# Mutating a nanobody against Immunity protein 35

An exposed tryptophan, on a face built from β-strands, is the landmark of this site on Immunity protein 35 from Streptosporangiaceae. All structures and binding outcomes below were predicted by computation, and none was measured.

Target sequence: MPSAFTQQRLAHLESLAAELPERGLVGRMLGGDDPVLWVWHPGSGRQTIVFATPAKDGWLFLWSPAGQESADDPGHVADSVGKLLGTNP

Starting nanobody: EVQLVESGGGLVQPGGSLTLSCAASGFTSPPSLMAWYRQAPGKKRELVAGVFLDGSPFYMDSVKGRFTISRDNAKNSVYLQMNSLRAEDTAVYYCAAEQSSPSPEDYWGQGTLVTVSS

Modelled complex:
């Protein structure tokens, strides 16, 4: 059985995924009933996994190494992830 | 022909450890993501952990802190070190190879059974 949060988690990750193409990013949903969003930057070849988690006042997106932002503004999150992935080390 | 072959499964007591291995062959270029999934009886297959080509790992919450994934790109192999095993870790574990682009074609092994039981 999916968790009580499965539908909400999926909806948040889909909202973020929808913001990716205009920023030159590609996303792929993984994990089925416990979804995560695989995001990569085709130009740099860099990638990350974005998790969605419930919090006290809504939902957060989390990603490595230290990404944590409110899911209320998925466009801003897509900007933040794009900046992370577009930078060569 | 692409092949993924899992090994290392077995019977172990709660609190025990196992190491799973997955050997990949037939790829023209290394897969972008190598991952472990598992399927317990009566449940859907679920993602456990993955590791990207650059060696960066990620873990689902149910295994974070207990499992460690790694890959050896020279051997096209991925490993899952499972510590502090629990009964709920009992499942058939599948290795998967997933490409980012241009074709989202996934490859799967046949699975290796892990049983955690007293």
């Amino acid at each position: 059985m999916p968790s009580a949060f499965t539908q909400q988690r999926l909806a948040h990750l889909e909202s973020l995924a929808a913001e990716l193409p205009e920023r030159g990013l590609v996303g792929r949903m993984l994990g089925g009933d416990d979804p995560v969003l695989w995001v990569w930057h085709p130009g740099s070849g860099r990638q990350t996994i974005v998790f969605a988690t419930p919090a006290k006042d809504g939902w957060l997106f989390l990603w490595s190494p230290a990404g944590q932002e409110s899911a209320d503004d998925p466009g801003h999150v897509a900007d933040s992830v794009g900046k992370l992935l577009g930078t060569n080390p | 022909e692409v092949q993924l072959v899992e090994s290392g499964g077995g019977l172990v007591q709660p609190g025990g450890s196992l190491t799973l291995s997955c050997a990949a062959s037939g790829f023209t270029s290394p897969p972008s993501l190598m991952a472990w999934y598992r399927q317990a009886p009566g449940k859907k297959r679920e993602l456990v952990a993955g590791v990207f080509l650059d060696g960066s790992p990620f873990y689902m919450d149910s295994v974070k802190g207990r499992f460690t994934i790694s890959r050896d790109n020279a051997k096209n192999s991925v490993y899952l070190q499972m510590n502090s095993l629990r009964a709920e870790d009992t499942a058939v574990y599948y290795c998967a190879a997933e490409q980012s682009s241009p074709s989202p074609e996934d490859y799967w092994g046949q699975g290796t059974l892990v049983t955690v039981s007293s």

Numbering runs sequentially along each chain, without an antibody scheme. In the starting model, nanobody Ser32, Leu33, Phe52 and Ser100 surrounded that tryptophan, target Trp38, while nanobody Glu98 and Asp106 formed salt bridges with target Arg28. Every mutation was made in the nanobody, and each mutant was compared with its parent sequence, the best design up to that point.

## Phe58 to Leu

For Phe58 to Leu, the predicted binding call was much weaker than the parent sequence. This CDR2 ring had rested on target Ile49, and the mutant could not be placed reliably. Leucine is hydrophobic too, but may have lacked the necessary flat surface.

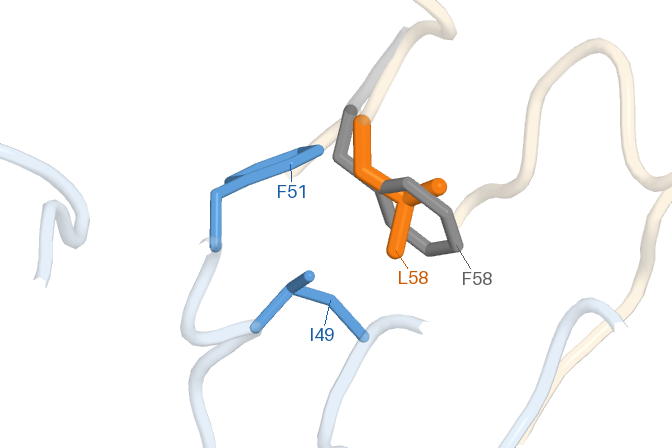
Phe58 to Leu is overlaid on the parent pose, with the old side chain gray, the new one orange, and target Ile49 and Phe51 blue. The close-ups each come from a single predicted structure, whose polar contacts are dashed; the text follows the consensus of the predictions, so the two can differ.

## Leu33 to Asn and Ser100 to Leu

The Leu33 to Asn and Ser100 to Leu mutations severely compromised predicted affinity. Leu33 in CDR1 had touched target Trp38, and Ser100 in CDR3 both target Trp38 and Trp40. No dependable binding mode emerged. Polar asparagine may suit the indole poorly, but neither mutation was tested alone.

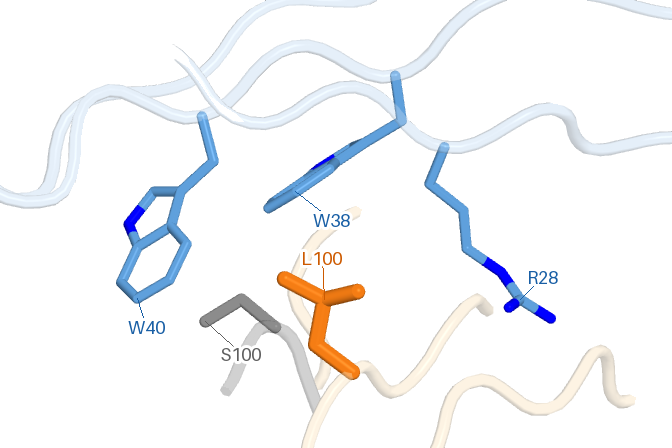
Ser100 to Leu is shown with target Arg28, Trp38 and Trp40.

## Asp106 to Trp

Basically, Asp106 to Trp pushed predicted binding far downward. It removed a CDR3 carboxylate that had paired with target Arg28, and the complex became uncertain. Either the lost charge or the added bulk could have been responsible.

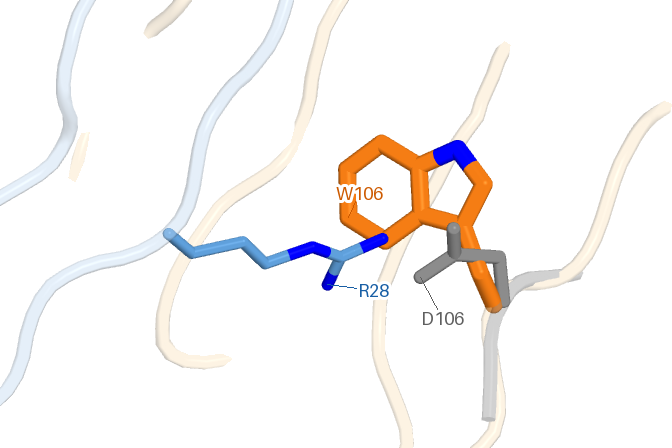
Asp106 to Trp is overlaid on the parent pose beside target Arg28.

## Asp106 to Val

Asp106 to Val was predicted to be highly detrimental to binding. Valine cannot form the salt bridge to target Arg28 either, and again there was no trustworthy pose. With a small replacement also failing, lost charge looked the likelier explanation.

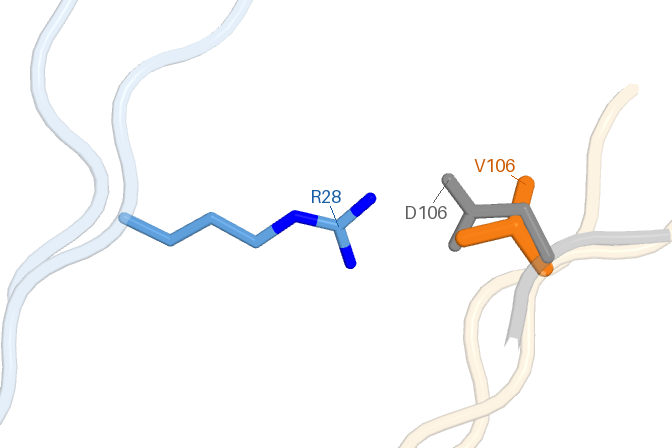
Asp106 to Val is overlaid on the parent pose beside target Arg28.

## Phe52 to Gln and Ser100 to Val

Modelled binding, given Phe52 to Gln and Ser100 to Val, dropped sharply. Phe52 in CDR2 had lain against target Trp38, Gln47 and Ile49, and Ser100 against the target's tryptophan pair. The mutant found no convincing fit, perhaps because an amide replaced a hydrophobic ring, though valine may have contributed.

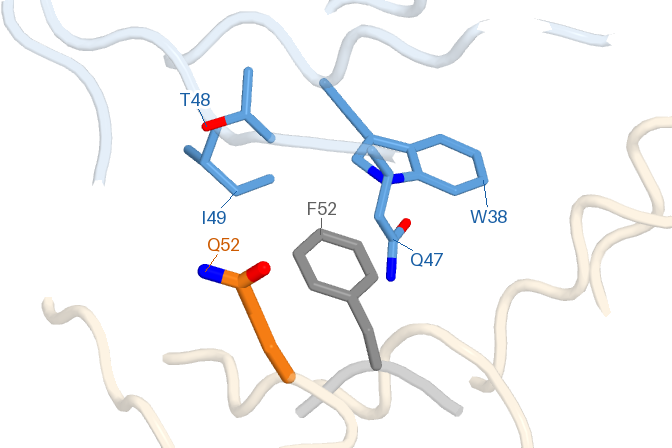
Phe52 to Gln is shown with target Trp38, Gln47, Thr48 and Ile49.

## Glu98 to Trp and Ser100 to Val

Predicted affinity after Glu98 to Trp and Ser100 to Val stood below that of the parent sequence. The nanobody adopted a different pose. In CDR3, Trp98 met target Val36 and Ile49 in place of the Arg28 salt bridge, while Val100 kept target Trp38 but traded Trp40 for Gln47 and Ile49. The new packing apparently did not make up for the old arrangement.

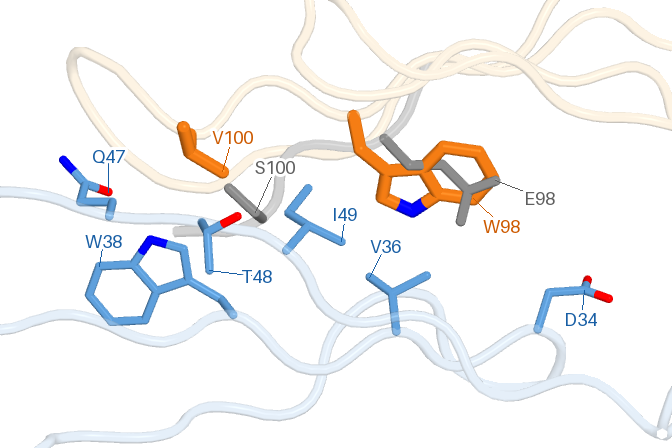
Glu98 to Trp and Ser100 to Val are shown near target Val36, Trp38, Gln47 and Ile49, with the parent laid onto the new pose.

## Phe58 to Met

For Phe58 to Met, the computed call was greatly weakened binding. With a flexible chain replacing the ring on target Ile49, the nanobody had no reliable placement. Together with the leucine result, this suggested that hydrophobicity alone was insufficient here.

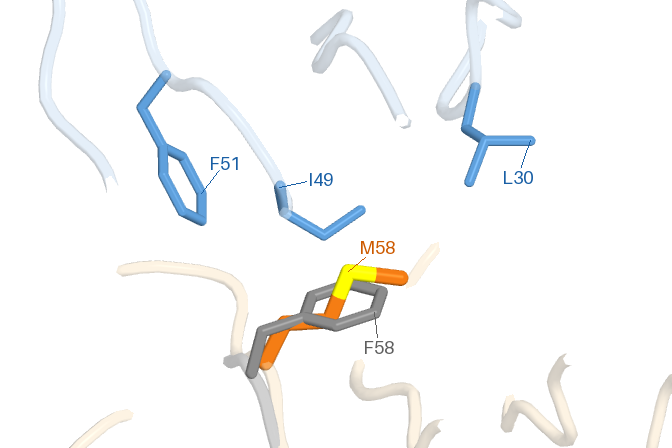
Phe58 to Met is overlaid on the parent pose near target Leu30, Ile49 and Phe51.

## Phe52 to Val and Asp106 to Trp

The Phe52 to Val and Asp106 to Trp mutations badly compromised expected affinity. They removed both the ring on target Trp38, Gln47 and Ile49 and an acid facing target Arg28, leaving the pose unresolved. Trp106 had already been damaging alone, so this said little about valine.

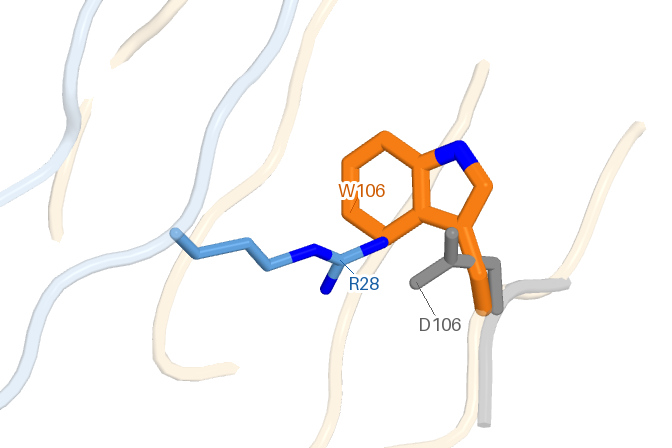
Asp106 to Trp from this double mutant is overlaid on the parent pose beside target Arg28.

## Phe52 to Val and Ser101 to Asn

Phe52 to Val with Ser101 to Asn pushed modelled binding steeply downward. No credible complex resulted. Ser101 in CDR3 had only grazed target Trp40, so shortening the well-packed Phe52 seemed the likelier cause, although the two were not separated.

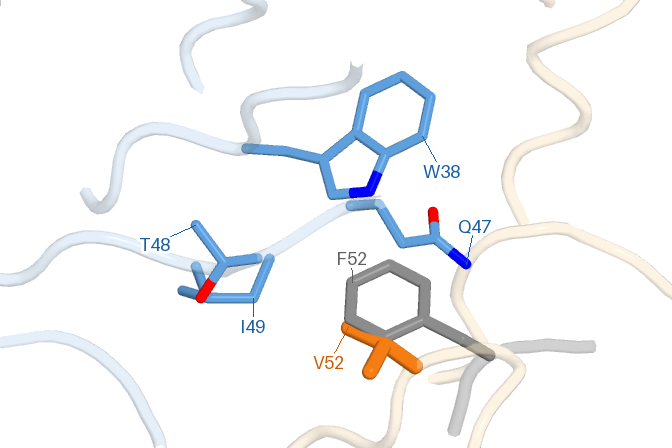
Phe52 to Val is shown with target Trp38, Gln47, Thr48 and Ile49.

## Gln99 to Tyr and Ser100 to His

Gln99 to Tyr with Ser100 to His was predicted to benefit binding, and this mutant became the parent sequence. Gln99 in CDR3 had only brushed target Arg28 and Trp38, whereas Tyr99 made a backbone hydrogen bond to that arginine. His100 stayed against target Trp38 and Trp40 and added a hydrogen bond to target Gln47. An imidazole offers both a flat face and polar nitrogens, which plausibly suited this spot, but the gain belonged to the pair.

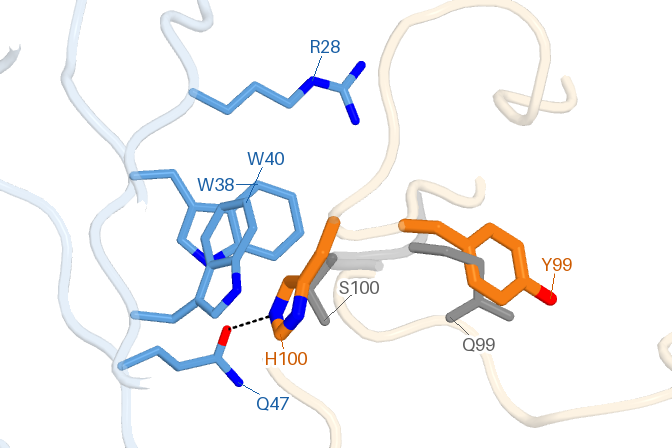
Gln99 to Tyr and Ser100 to His are shown with target Arg28, Trp38, Trp40 and Gln47.

## Asp106 to Arg

Predicted binding, given Asp106 to Arg, fell a long way. The salt bridge gave way to a positive charge beside target Arg28, the pose shifted, and nanobody Tyr99 lost its backbone hydrogen bond. Like the tryptophan and valine mutants, this pointed to a need for negative charge.

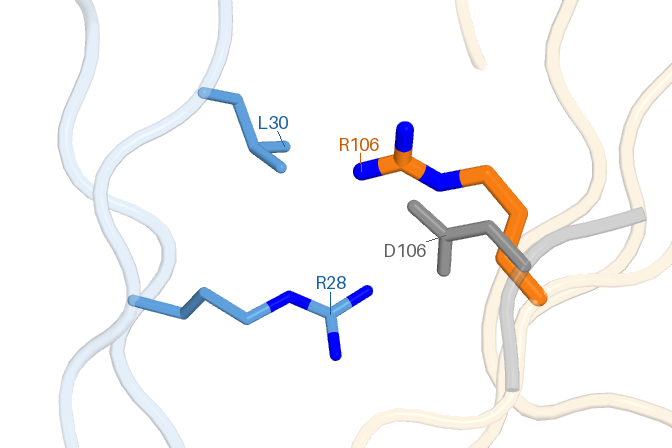
Asp106 to Arg is shown with target Arg28 and Leu30.

## Pro102 to Leu

Computed affinity after Pro102 to Leu stood above that of the parent sequence, and the mutation was kept. The CDR3 proline had made no consistent contact, while leucine reached hydrophobic target Val26. Nanobody Ser32 also gained a backbone hydrogen bond to target Gln47, and nanobody Phe52 and His100 picked up target Thr48 and Gly45, respectively. Releasing proline's backbone constraint may have let the interface settle.

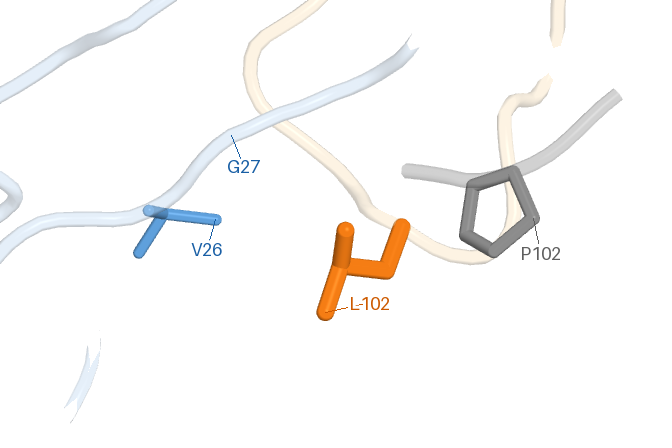
Pro102 to Leu is shown with target Val26 and Gly27.

## Leu33 to Phe and Phe52 to Gln

For Leu33 to Phe with Phe52 to Gln, the prediction was far weaker binding. Leu33 had sat on target Trp38, and Phe52 across target Trp38, Gln47, Thr48 and Ile49. The mutant's placement was uncertain, so crowding at 33 and polarity at 52 both remained possible causes.

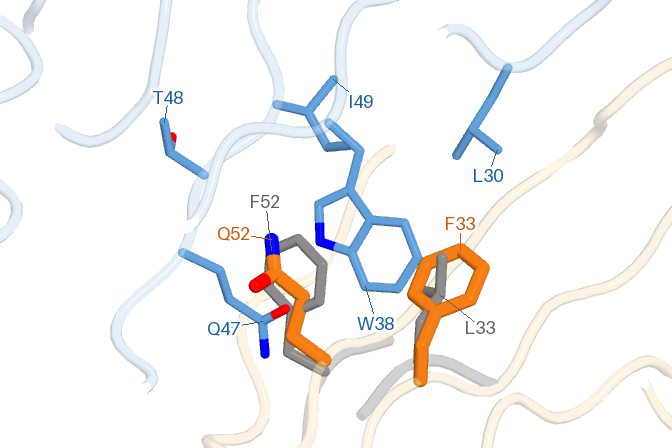
Leu33 to Phe and Phe52 to Gln are overlaid on the parent pose near target Leu30, Trp38, Gln47 and Ile49.

## Tyr99 to Met

The Tyr99 to Met mutation compromised predicted affinity. In the current parent, Tyr99 only skimmed target Arg28 and Trp38, while Met99 made a backbone hydrogen bond to that arginine. The contacts did not explain the loss.

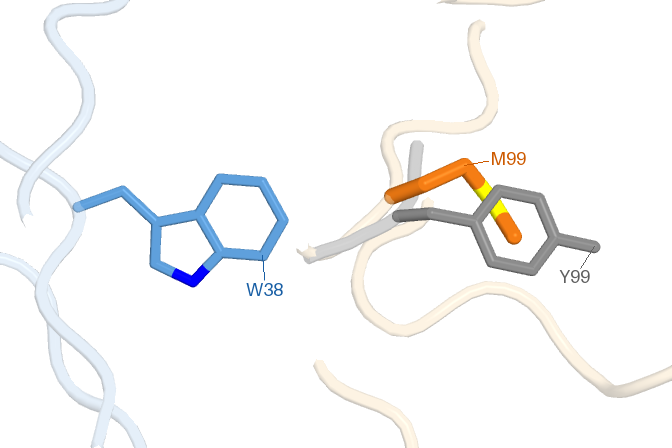
Tyr99 to Met is shown with target Trp38.

## Tyr59 to Arg and Ser101 to Asp

Basically, Tyr59 to Arg with Ser101 to Asp drove expected binding far downward. Position 59 in CDR2 lightly touched target Phe51 before and after, while position 101 lost its faint contact with target Arg28 and Trp40. Nanobody His100 also came off target Gly45, and nanobody Pro104 off target Arg28, suggesting an indirect disturbance of CDR3.

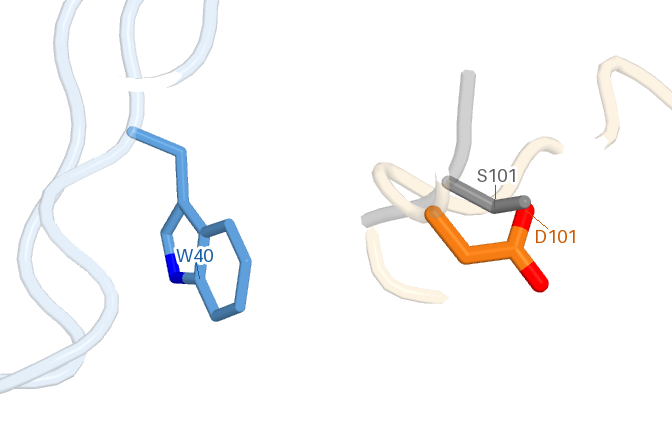
Ser101 to Asp is shown with target Trp40.

## Ser32 to Gly and Leu102 to Ile

Ser32 to Gly with Leu102 to Ile was modelled as very detrimental to binding. In CDR1, packing on target Trp38 and the backbone hydrogen bond to target Gln47 dwindled to glancing contacts. Ile102 failed to hold target Val26, and nanobody His100 left target Gly45. Glycine's flexibility or isoleucine's branching near the backbone could have altered the loops.

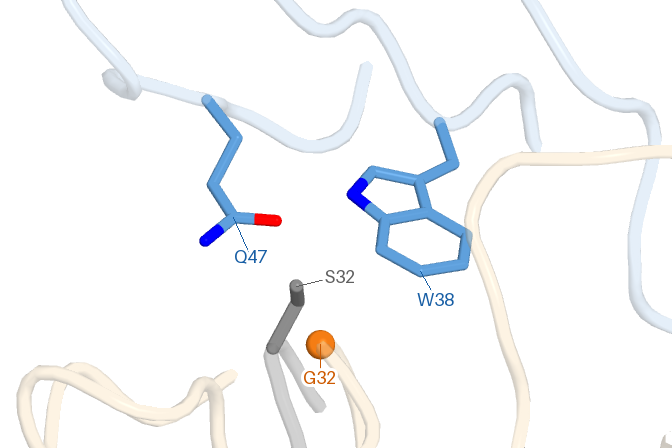
Ser32 to Gly is shown with target Trp38 and Gln47.

## Tyr99 to Phe and His100 to Pro

Computed binding, given Tyr99 to Phe and His100 to Pro, dropped heavily. Phe99 gained a backbone hydrogen bond to target Arg28. Pro100 still met both target tryptophans but lost target Gly45 and the hydrogen bond to Gln47, which proline's side chain cannot make. Nanobody Ser32, Phe52 and Pro104 also lost interactions with target Gln47, Thr48 and Arg28, respectively, so covering the tryptophans was apparently not enough.

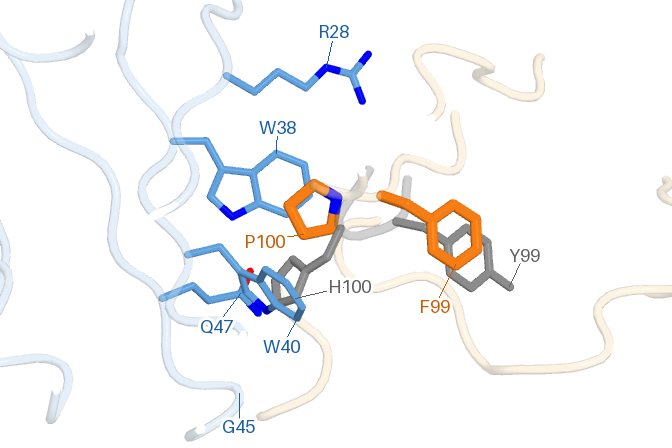
Tyr99 to Phe and His100 to Pro are shown with target Arg28, Trp38, Trp40, Gly45 and Gln47.

## Phe52 to Leu and Glu98 to Ala

Predicted affinity after Phe52 to Leu and Glu98 to Ala stood above that of the parent sequence, and both were kept. Leu52 retained target Gln47, Thr48 and Ile49 but gave up Trp38. Ala98 kept glutamate's contact with target Trp38 without its salt bridge to Arg28. These losses did not explain the gain, though smaller side chains may have eased crowding around the tryptophan.

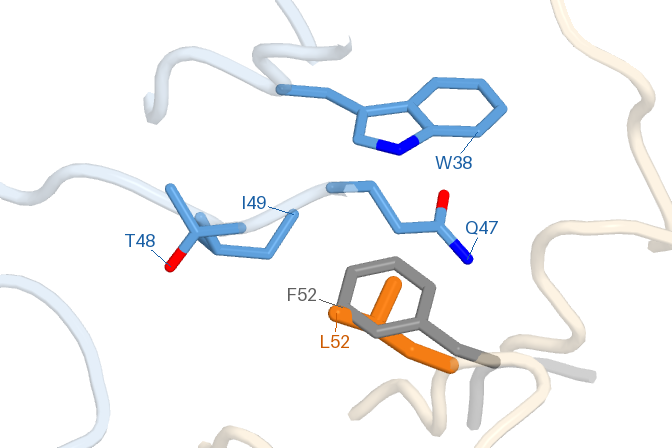
Phe52 to Leu is shown with target Trp38, Gln47, Thr48 and Ile49.

## What this target wants from a binder

The best design carried Phe52 to Leu, Glu98 to Ala, Gln99 to Tyr, Ser100 to His and Pro102 to Leu. It had a confidently modelled interface and far better predicted binding than the start.

Final nanobody: EVQLVESGGGLVQPGGSLTLSCAASGFTSPPSLMAWYRQAPGKKRELVAGVLLDGSPFYMDSVKGRFTISRDNAKNSVYLQMNSLRAEDTAVYYCAAAYHSLSPEDYWGQGTLVTVSS

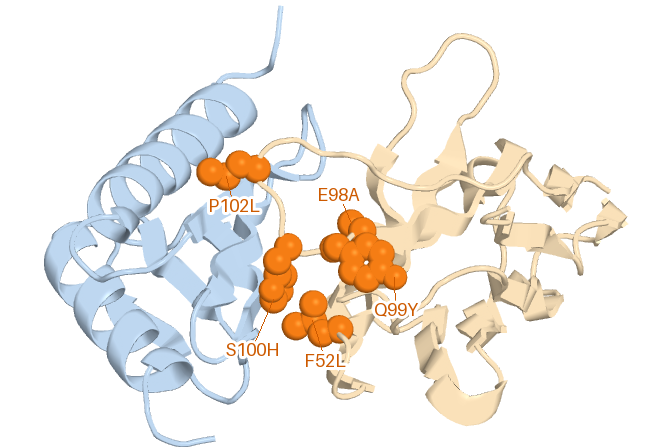
The final complex shows the target in pale blue, the nanobody in pale orange and the mutated side chains as orange spheres.

The predictions favored surrounding target Trp38 with compact nanobody residues (Ser32, Leu33 and Ala98) and a polar ring, His100, that also reached target Trp40 and Gln47. They favored aromatic Phe58 over target Ile49 and Phe51, Leu52 along target Gln47 to Ile49, Leu102 on target Val26, and acidic Asp106 opposite target Arg28. The nanobody framework added contacts that were never varied: Lys44 with target Asp33, Leu47 with target Gly31, and Met60 with target Asp34 and Val36.

On the nanobody, the predictions argued against neutral or positive residues at 106, leucine or methionine at 58, and methionine at 99. Glutamine or valine at 52, replacements at 33, glycine at 32 and proline at 100 also looked risky, though each was seen only alongside another mutation.